Engineer: The target is a type III secretion system chaperone from Verrucomicrobium.

Target sequence: MNFEDLLDLTAQELGLESLAPADTGVAALRVDDQLTVLMEKSPFNHETVAVYASLGSAPASGREAFFEVLLEAQLFDSEVAPGTSFGLLRETGEVFLNRSYALANASAEEFVEVLNQFVNWAVHWKQRLAAGVSASAGVSAAAEIEPEPALANFVRI

Starting minibinder: RRRKISAIDAEFFSGLYARVVGIFESSEDRDDRLERYDDLLRENENPDEVAAALAAVIRALRRRR

Structure prediction before any mutation:
């Protein structure tokens, strides 16, 4: 399935009037007026969709401990979904959540579930980064975030 | 758990993207780029969308290295 067709079908599943990449190749979703989710076909693998969102700024101090928490959370997919990773955009100092999705055998139903998982983890980590990651141990977060059917989790405005 | 979701208008996002590209490609002076970026943040009701456009531009620039 090509990327544009996946997005068209995904819009139908979500009840959106449309979802299409801009001239740049990037499509964007707004979630709860607090999270912007970007999607584009990977320039490094044309059979893969990149899904990414900013979680907010890394702190100015205490960065070693901060990055250790993120590295531990990513290890063995313990506090993120499979295929999901943290990254630092040095130009802005922002931490990103990143997810890949294969277009081979893709379906809008599956992609909506991927988006739901991605959004749930992105919101979780965005809140946790805003509150200071050392303020709570990360081990309980994975147990508290369980997938729900994506259609039950999203409401079109 | 219910979340409000909407698509960001493609023409609107292309406009933000182009503004950010213009900042990076038209100025060699770091302070001038920062000032122009700050102005763009002040113009928008949702600065998160401007930051997203910047991330997309930087990602695209890294592809060309």

Analyst: All structures and outcomes here come from a prediction model rather than measurement, and real binding may differ.

Engineer: What does R62P do, near the end of the binder's third helix?

Analyst: It is predicted to be neutral, so the starting sequence remains the working design. Proline gives up the arginine's salt bridge with target E91, and binder I58 stops packing there too. However, binder F24, R30 and R33 pick up contacts with E91, which may compensate.

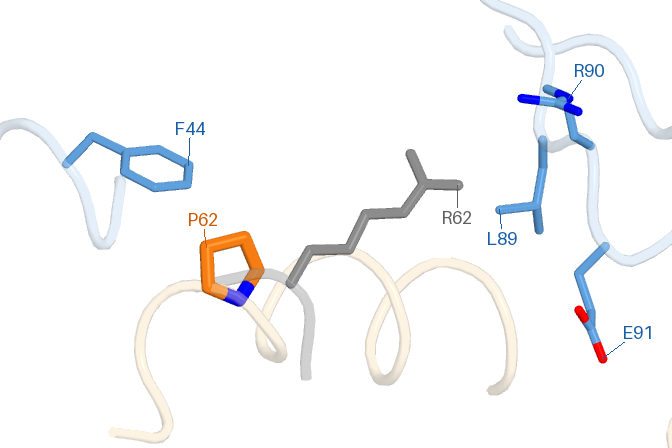
R62P is shown near target F44, L89, R90 and E91, with the old side chain gray, the new one orange and target residues blue. The close-ups each come from a single predicted structure, whose polar contacts are dashed; a bond that most other predictions lack is treated as absent in the text.

Engineer: And R1K, at the binder's N-terminus?

Analyst: The prediction is neutral, and R1 stays. Arginine only grazes target E148 and N153, and lysine grazes N153 alone. The swap preserves the positive charge and has little contact to disturb.

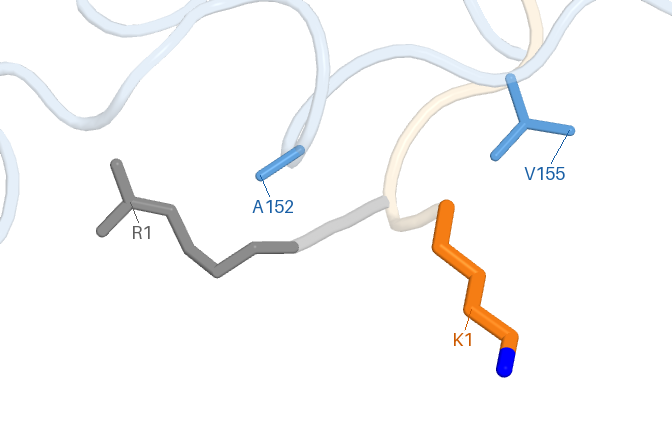
R1K is shown near target A152 and V155, with the old binder laid onto the new pose.

Engineer: How about D39R, in the second helix?

Analyst: That is also predicted to be neutral and is not kept. Neither side chain has a lasting contact with the target, which probably explains why even a charge reversal is tolerated.

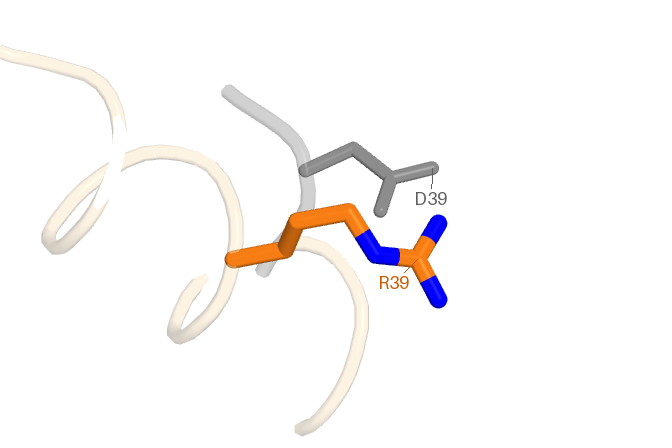
D39R is shown with no target residue close enough to draw.

Engineer: What about A10P, in the first helix?

Analyst: This swap is predicted to be beneficial and enters the working design. Alanine and proline both pack against A22 in a target loop, so no new partner accounts for the gain. Proline restricts the backbone and often suits the start of a helix, so it may steady this segment against the loop.

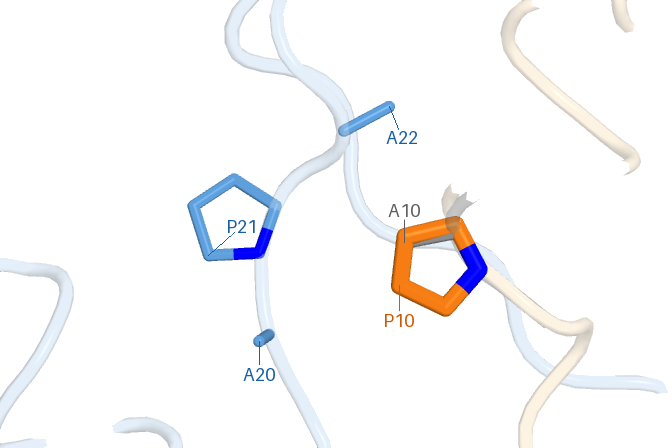
A10P is shown beside target A20, P21 and A22.

Engineer: What happens with S6E, in the binder's strand?

Analyst: It comes out neutral in the prediction, so S6 stays. Both residues form a backbone hydrogen bond with target R30. Glutamate adds a salt bridge to that arginine but also sits near the negative charge of target D33, and the attraction and repulsion may cancel.

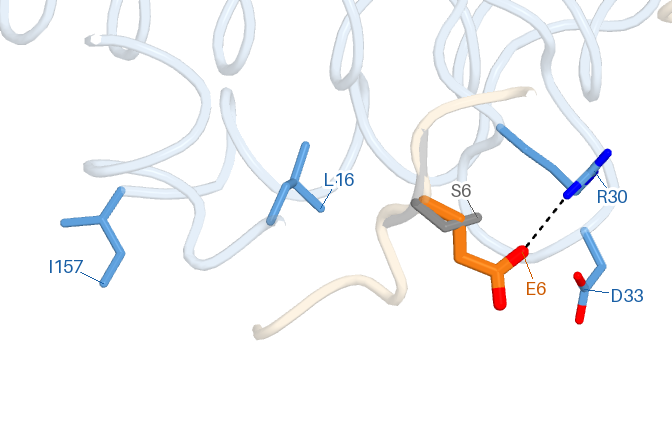
S6E is shown with target L16, R30, D33 and I157.

Engineer: And combined with a second-helix swap, as S6E/Y37R?

Analyst: The pair is predicted to be neutral, and neither swap is kept. E6 has the same mixed charge neighbors and also packs on target I157. Binder Y37 rests against target T92, which arginine only brushes, and binder A55 loses its contact with target Y52. Any gains and losses appear to balance.

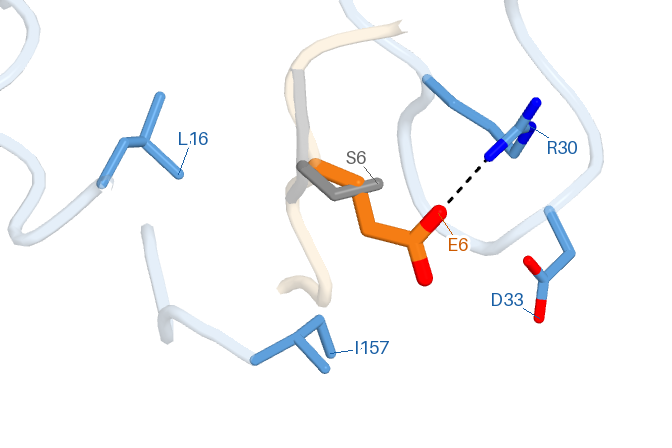
The S6E swap of this pair is shown with target L16, R30, D33 and I157.

Engineer: How does S14H fare, in the first helix?

Analyst: It is predicted to be deleterious, so serine stays. S14 hydrogen-bonds to target D23, whereas histidine makes only glancing contact with A22, D23 and T24. The small hydroxyl seems to reach this loop in a way the bulkier ring cannot reproduce.

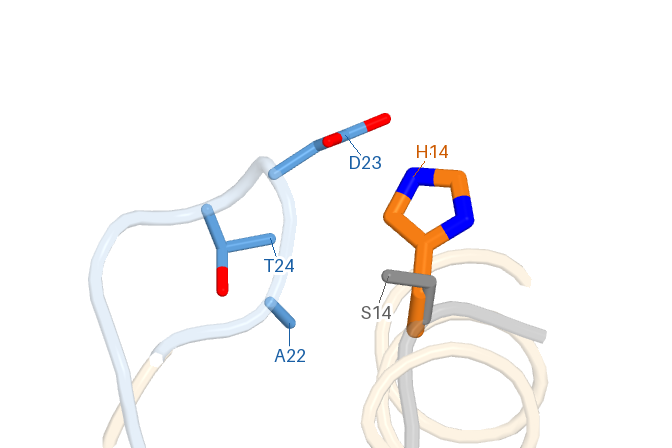
S14H is shown beside target A22, D23 and T24.

Engineer: What about P10L/I58K, in the first and third helices?

Analyst: Together they are predicted to be deleterious, and both are dropped. Leucine keeps the contact with target A22 and adds A20, but lacks proline's rigidity. Lysine still packs on target L89 and replaces isoleucine's packing against E91 with a salt bridge. Meanwhile, the salt bridges from binder R62 to target E91 and binder D48 to target K126 disappear. Either swap, or both, could be responsible.

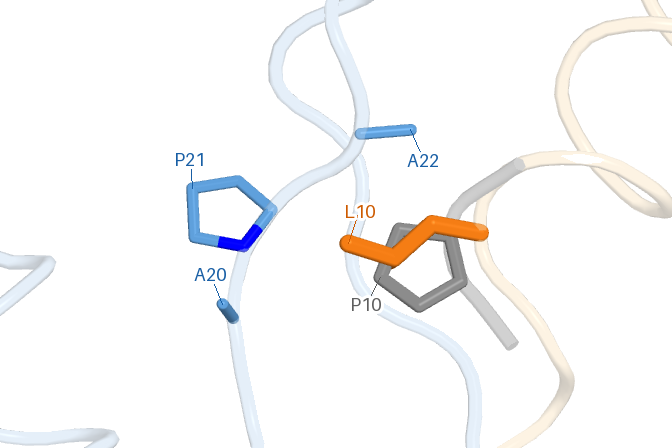
The P10L swap of this pair is shown beside target A20, P21 and A22.

Engineer: And A51E, in the third helix?

Analyst: A neutral result is predicted, leaving alanine in place. A51 hardly reaches target E94. Glutamate packs against it but brings two negative charges together, and binder D48 loses its salt bridge with target K126. The extra packing may offset those costs.

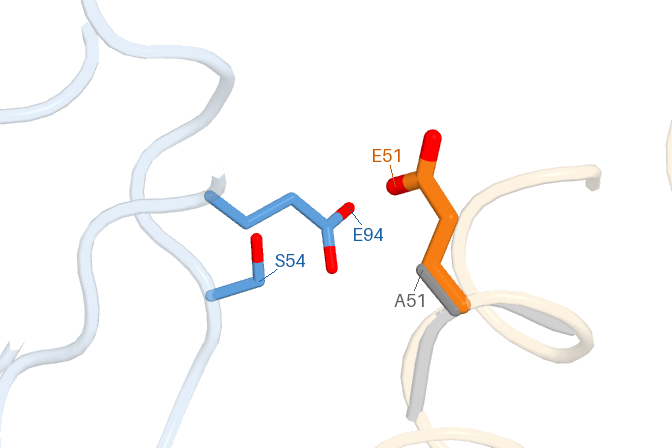
A51E is shown with target S54 and E94.

Engineer: What comes of R1S/L40A, at the N-terminus and in the second helix?

Analyst: This variant is predicted to be beneficial and becomes the working design. Neither position holds a steady target contact before or after. Elsewhere, binder D48 loses its salt bridge with target K126, and binder R59 stops packing on target E40. The contacts do not explain the gain, and neither swap can be credited alone.

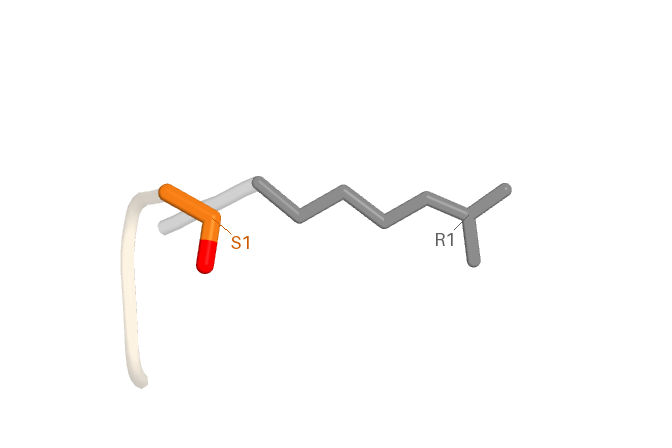
The R1S swap of this pair is shown with no target residue close enough to draw.

Engineer: How about A56S, in the third helix?

Analyst: The predicted effect is deleterious, so A56 stays. Alanine lies in light contact with target V26, L38 and Y52, while serine skims V26, E40 and Y52. A hydroxyl with no hydrogen-bond partner may be unwelcome on this largely nonpolar patch, and serine also favors helices less than alanine does.

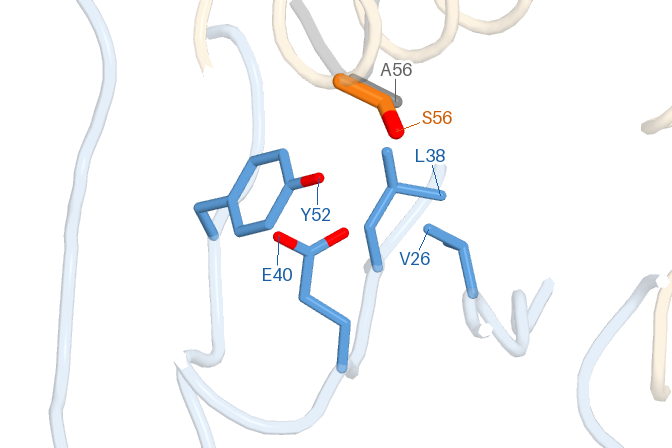
A56S is shown with target V26, L38, E40 and Y52.

Engineer: What does Y17F do, in the first helix?

Analyst: It is predicted to be neutral and is not carried forward. Both rings pack on target T24, suggesting that the tyrosine hydroxyl adds little. Neighboring binder residues gain contacts with the same target loop, while binder Y37 and A55 lose packing elsewhere.

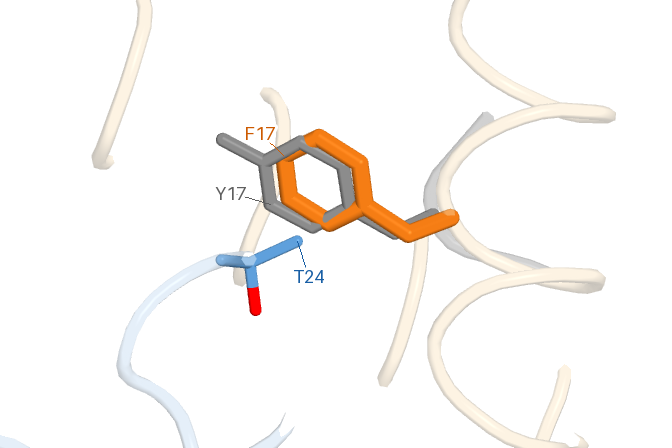
Y17F is shown beside target T24.

Engineer: And S14P, in the same helix?

Analyst: That is predicted to be strongly deleterious, and serine is retained. Like histidine, proline loses the hydrogen bond to target D23, and it keeps no steady target contact. Binder R3 and A52 also lose packing on target V123 and T36, respectively. Position 14 lies further into the helix than position 10, so proline may disrupt backbone hydrogen bonding here, which could explain the larger penalty.

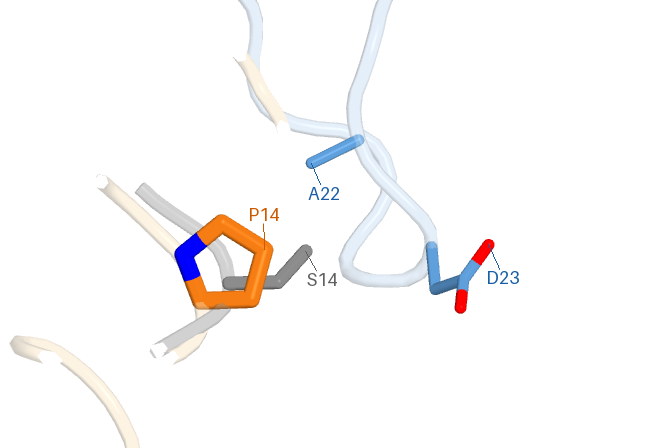
S14P is shown beside target A22 and D23.

Engineer: What happens with A52N, in the third helix?

Analyst: The model predicts a beneficial effect, and N52 joins the working design. Alanine packs on target T36 and L38. Asparagine keeps the L38 contact, adds packing on target A53, and hydrogen-bonds to the backbone of target T36 and S54. Its amide can both donate and accept hydrogen bonds, which probably suits the backbone groups available on these strands. That seems to outweigh binder R3 losing contact with target V123.

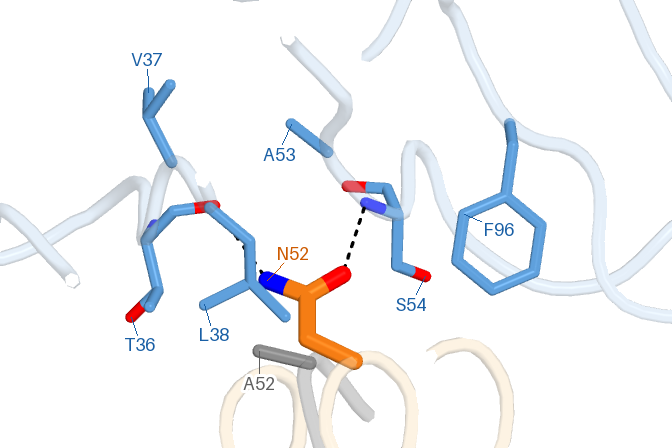
A52N is shown with target T36, V37, L38, A53, S54 and F96.

Engineer: What about N46K, in the loop before that helix?

Analyst: It is predicted to be strongly deleterious, so N46 stays. Asparagine packs on target R30 and hydrogen-bonds to it. Lysine keeps the packing but loses that bond and puts a positive charge beside the arginine. Binder Y37 also loses its hydrogen bond to target E94. A new salt bridge from the lysine to target D33 apparently cannot make up for this.

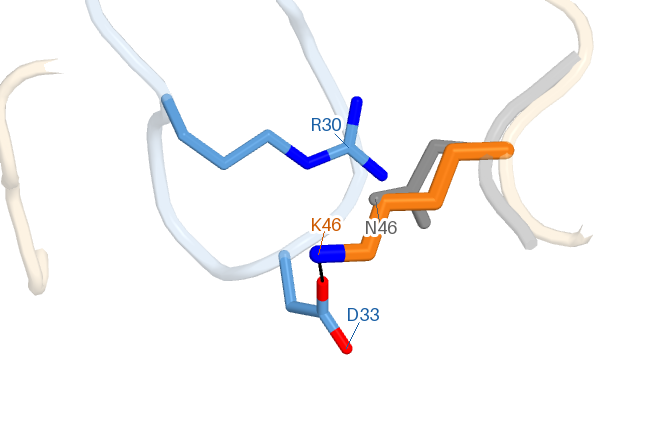
N46K is shown with target R30 and D33.

Engineer: How does A51R fare, back in the third helix?

Analyst: The prediction is deleterious, and alanine stays. Where A51 just brushes the target, arginine packs on target S54 and forms a salt bridge with E94, but also approaches the positive K126. Binder N46 and D48 both lose their hold on target R30. Since glutamate is tolerated here in an earlier working design, length alone is an unlikely cause, and the disturbance around R30 may matter more.

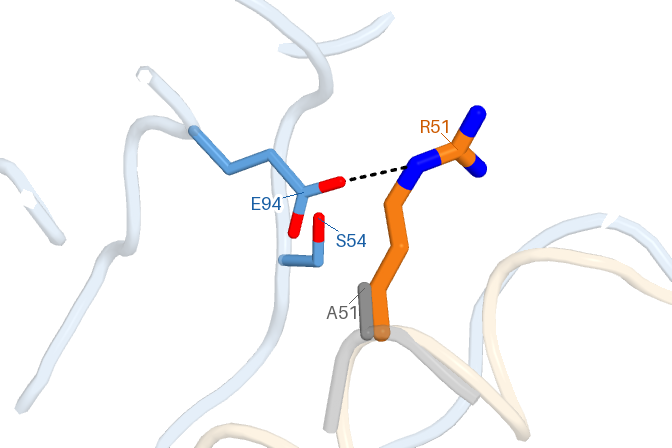
A51R is shown with target S54 and E94.

Engineer: And E49D, near the start of that helix?

Analyst: This swap is predicted to be deleterious and is not kept. Glutamate packs on target T36, whereas the shorter aspartate hydrogen-bonds to it and forms a salt bridge with target R30. However, binder N46 loses its hydrogen bond to R30, and binder D48 loses its bonds to R30 and the T36 backbone while pairing with target K126. The new contacts seem to displace a better arrangement.

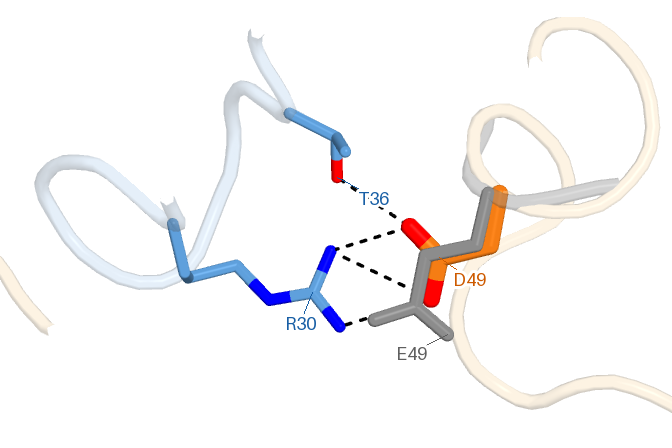
E49D is shown with target R30 and T36.

Engineer: What does S6E do in the current working design?

Analyst: Once again it is predicted to be neutral, and serine stays. The backbone hydrogen bond with target R30 persists, and glutamate sits near target D33, this time without a salt bridge to R30. The backbone pairing seems to matter more than the side chain.

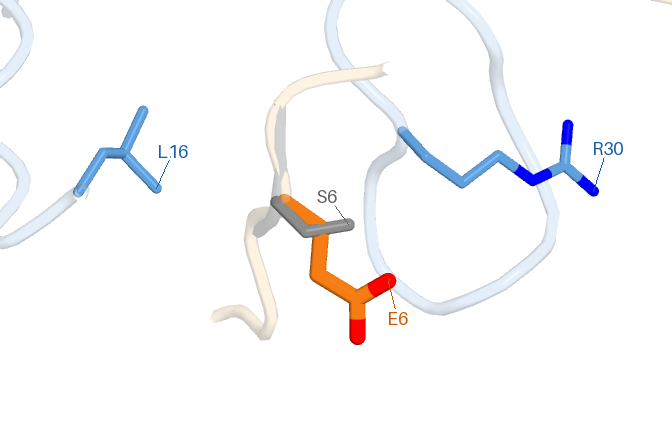
S6E is shown with target L16 and R30.

Engineer: How about R64S, in the binder's C-terminal tail?

Analyst: The predicted outcome is neutral, so R64 remains. Neither residue makes steady contact with the target, so there appears to be little to gain or lose.

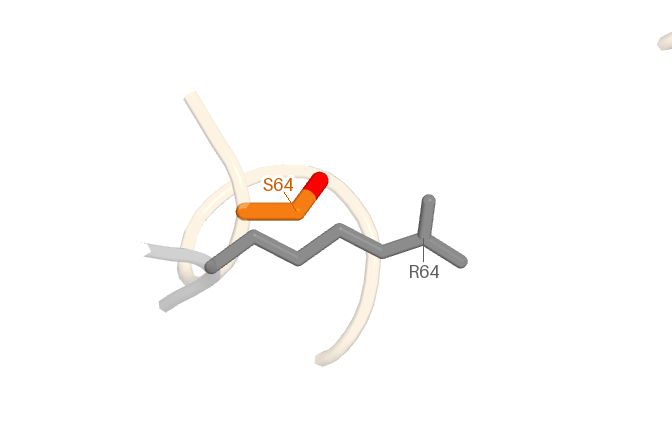
R64S is shown with no target residue close enough to draw.

Engineer: Which design is best overall?

Analyst: The one carrying R1S/A10P/L40A/A52N. It is predicted to be far better than the start, with a confidently modelled interface.

Final sequence: SRRKISAIDPEFFSGLYARVVGIFESSEDRDDRLERYDDALRENENPDEVANALAAVIRALRRRR

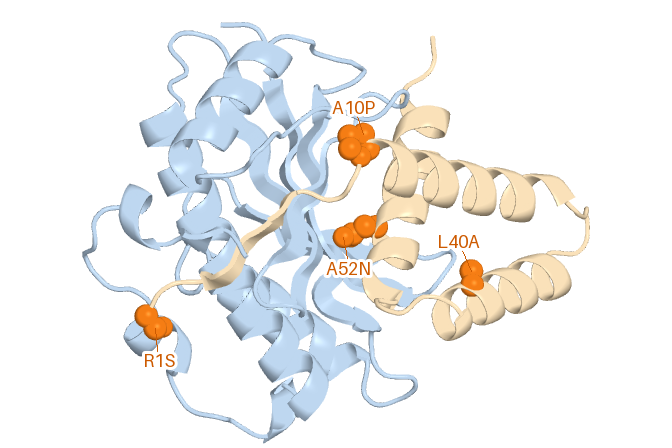
The final complex shows the target in pale blue and the binder in pale orange, with side chains that differ from the start as orange spheres.

Engineer: What does this target want from a binder?

Analyst: The predictions favor a short binder strand that pairs through its backbone with target R30, D32, N153 and V155. Binder R3 adds a salt bridge to target D32, and hydrophobic I5 and I8 pack around target L29. These side chains are never swapped, so their importance is inferred from contacts alone.

In the binder's first helix, the predictions favor proline at 10, serine at 14 for target D23, and an aromatic ring at 17, while F13 covers target V26 and L38. Around target R30 and T36, they favor the polar arrangement of binder N46, D48 and E49, with N52 bonding to the target backbone. Further along, small A56 is preferred to serine, binder L54, A55 and I58 provide nonpolar packing on target L89 and F96, and binder R59 pairs with target E40.

The predictions argue against histidine or proline at binder position 14, positive side chains at 46 or 51, and a shorter acid at 49. They favor an intact hydrogen-bond network over a new salt bridge that disturbs it.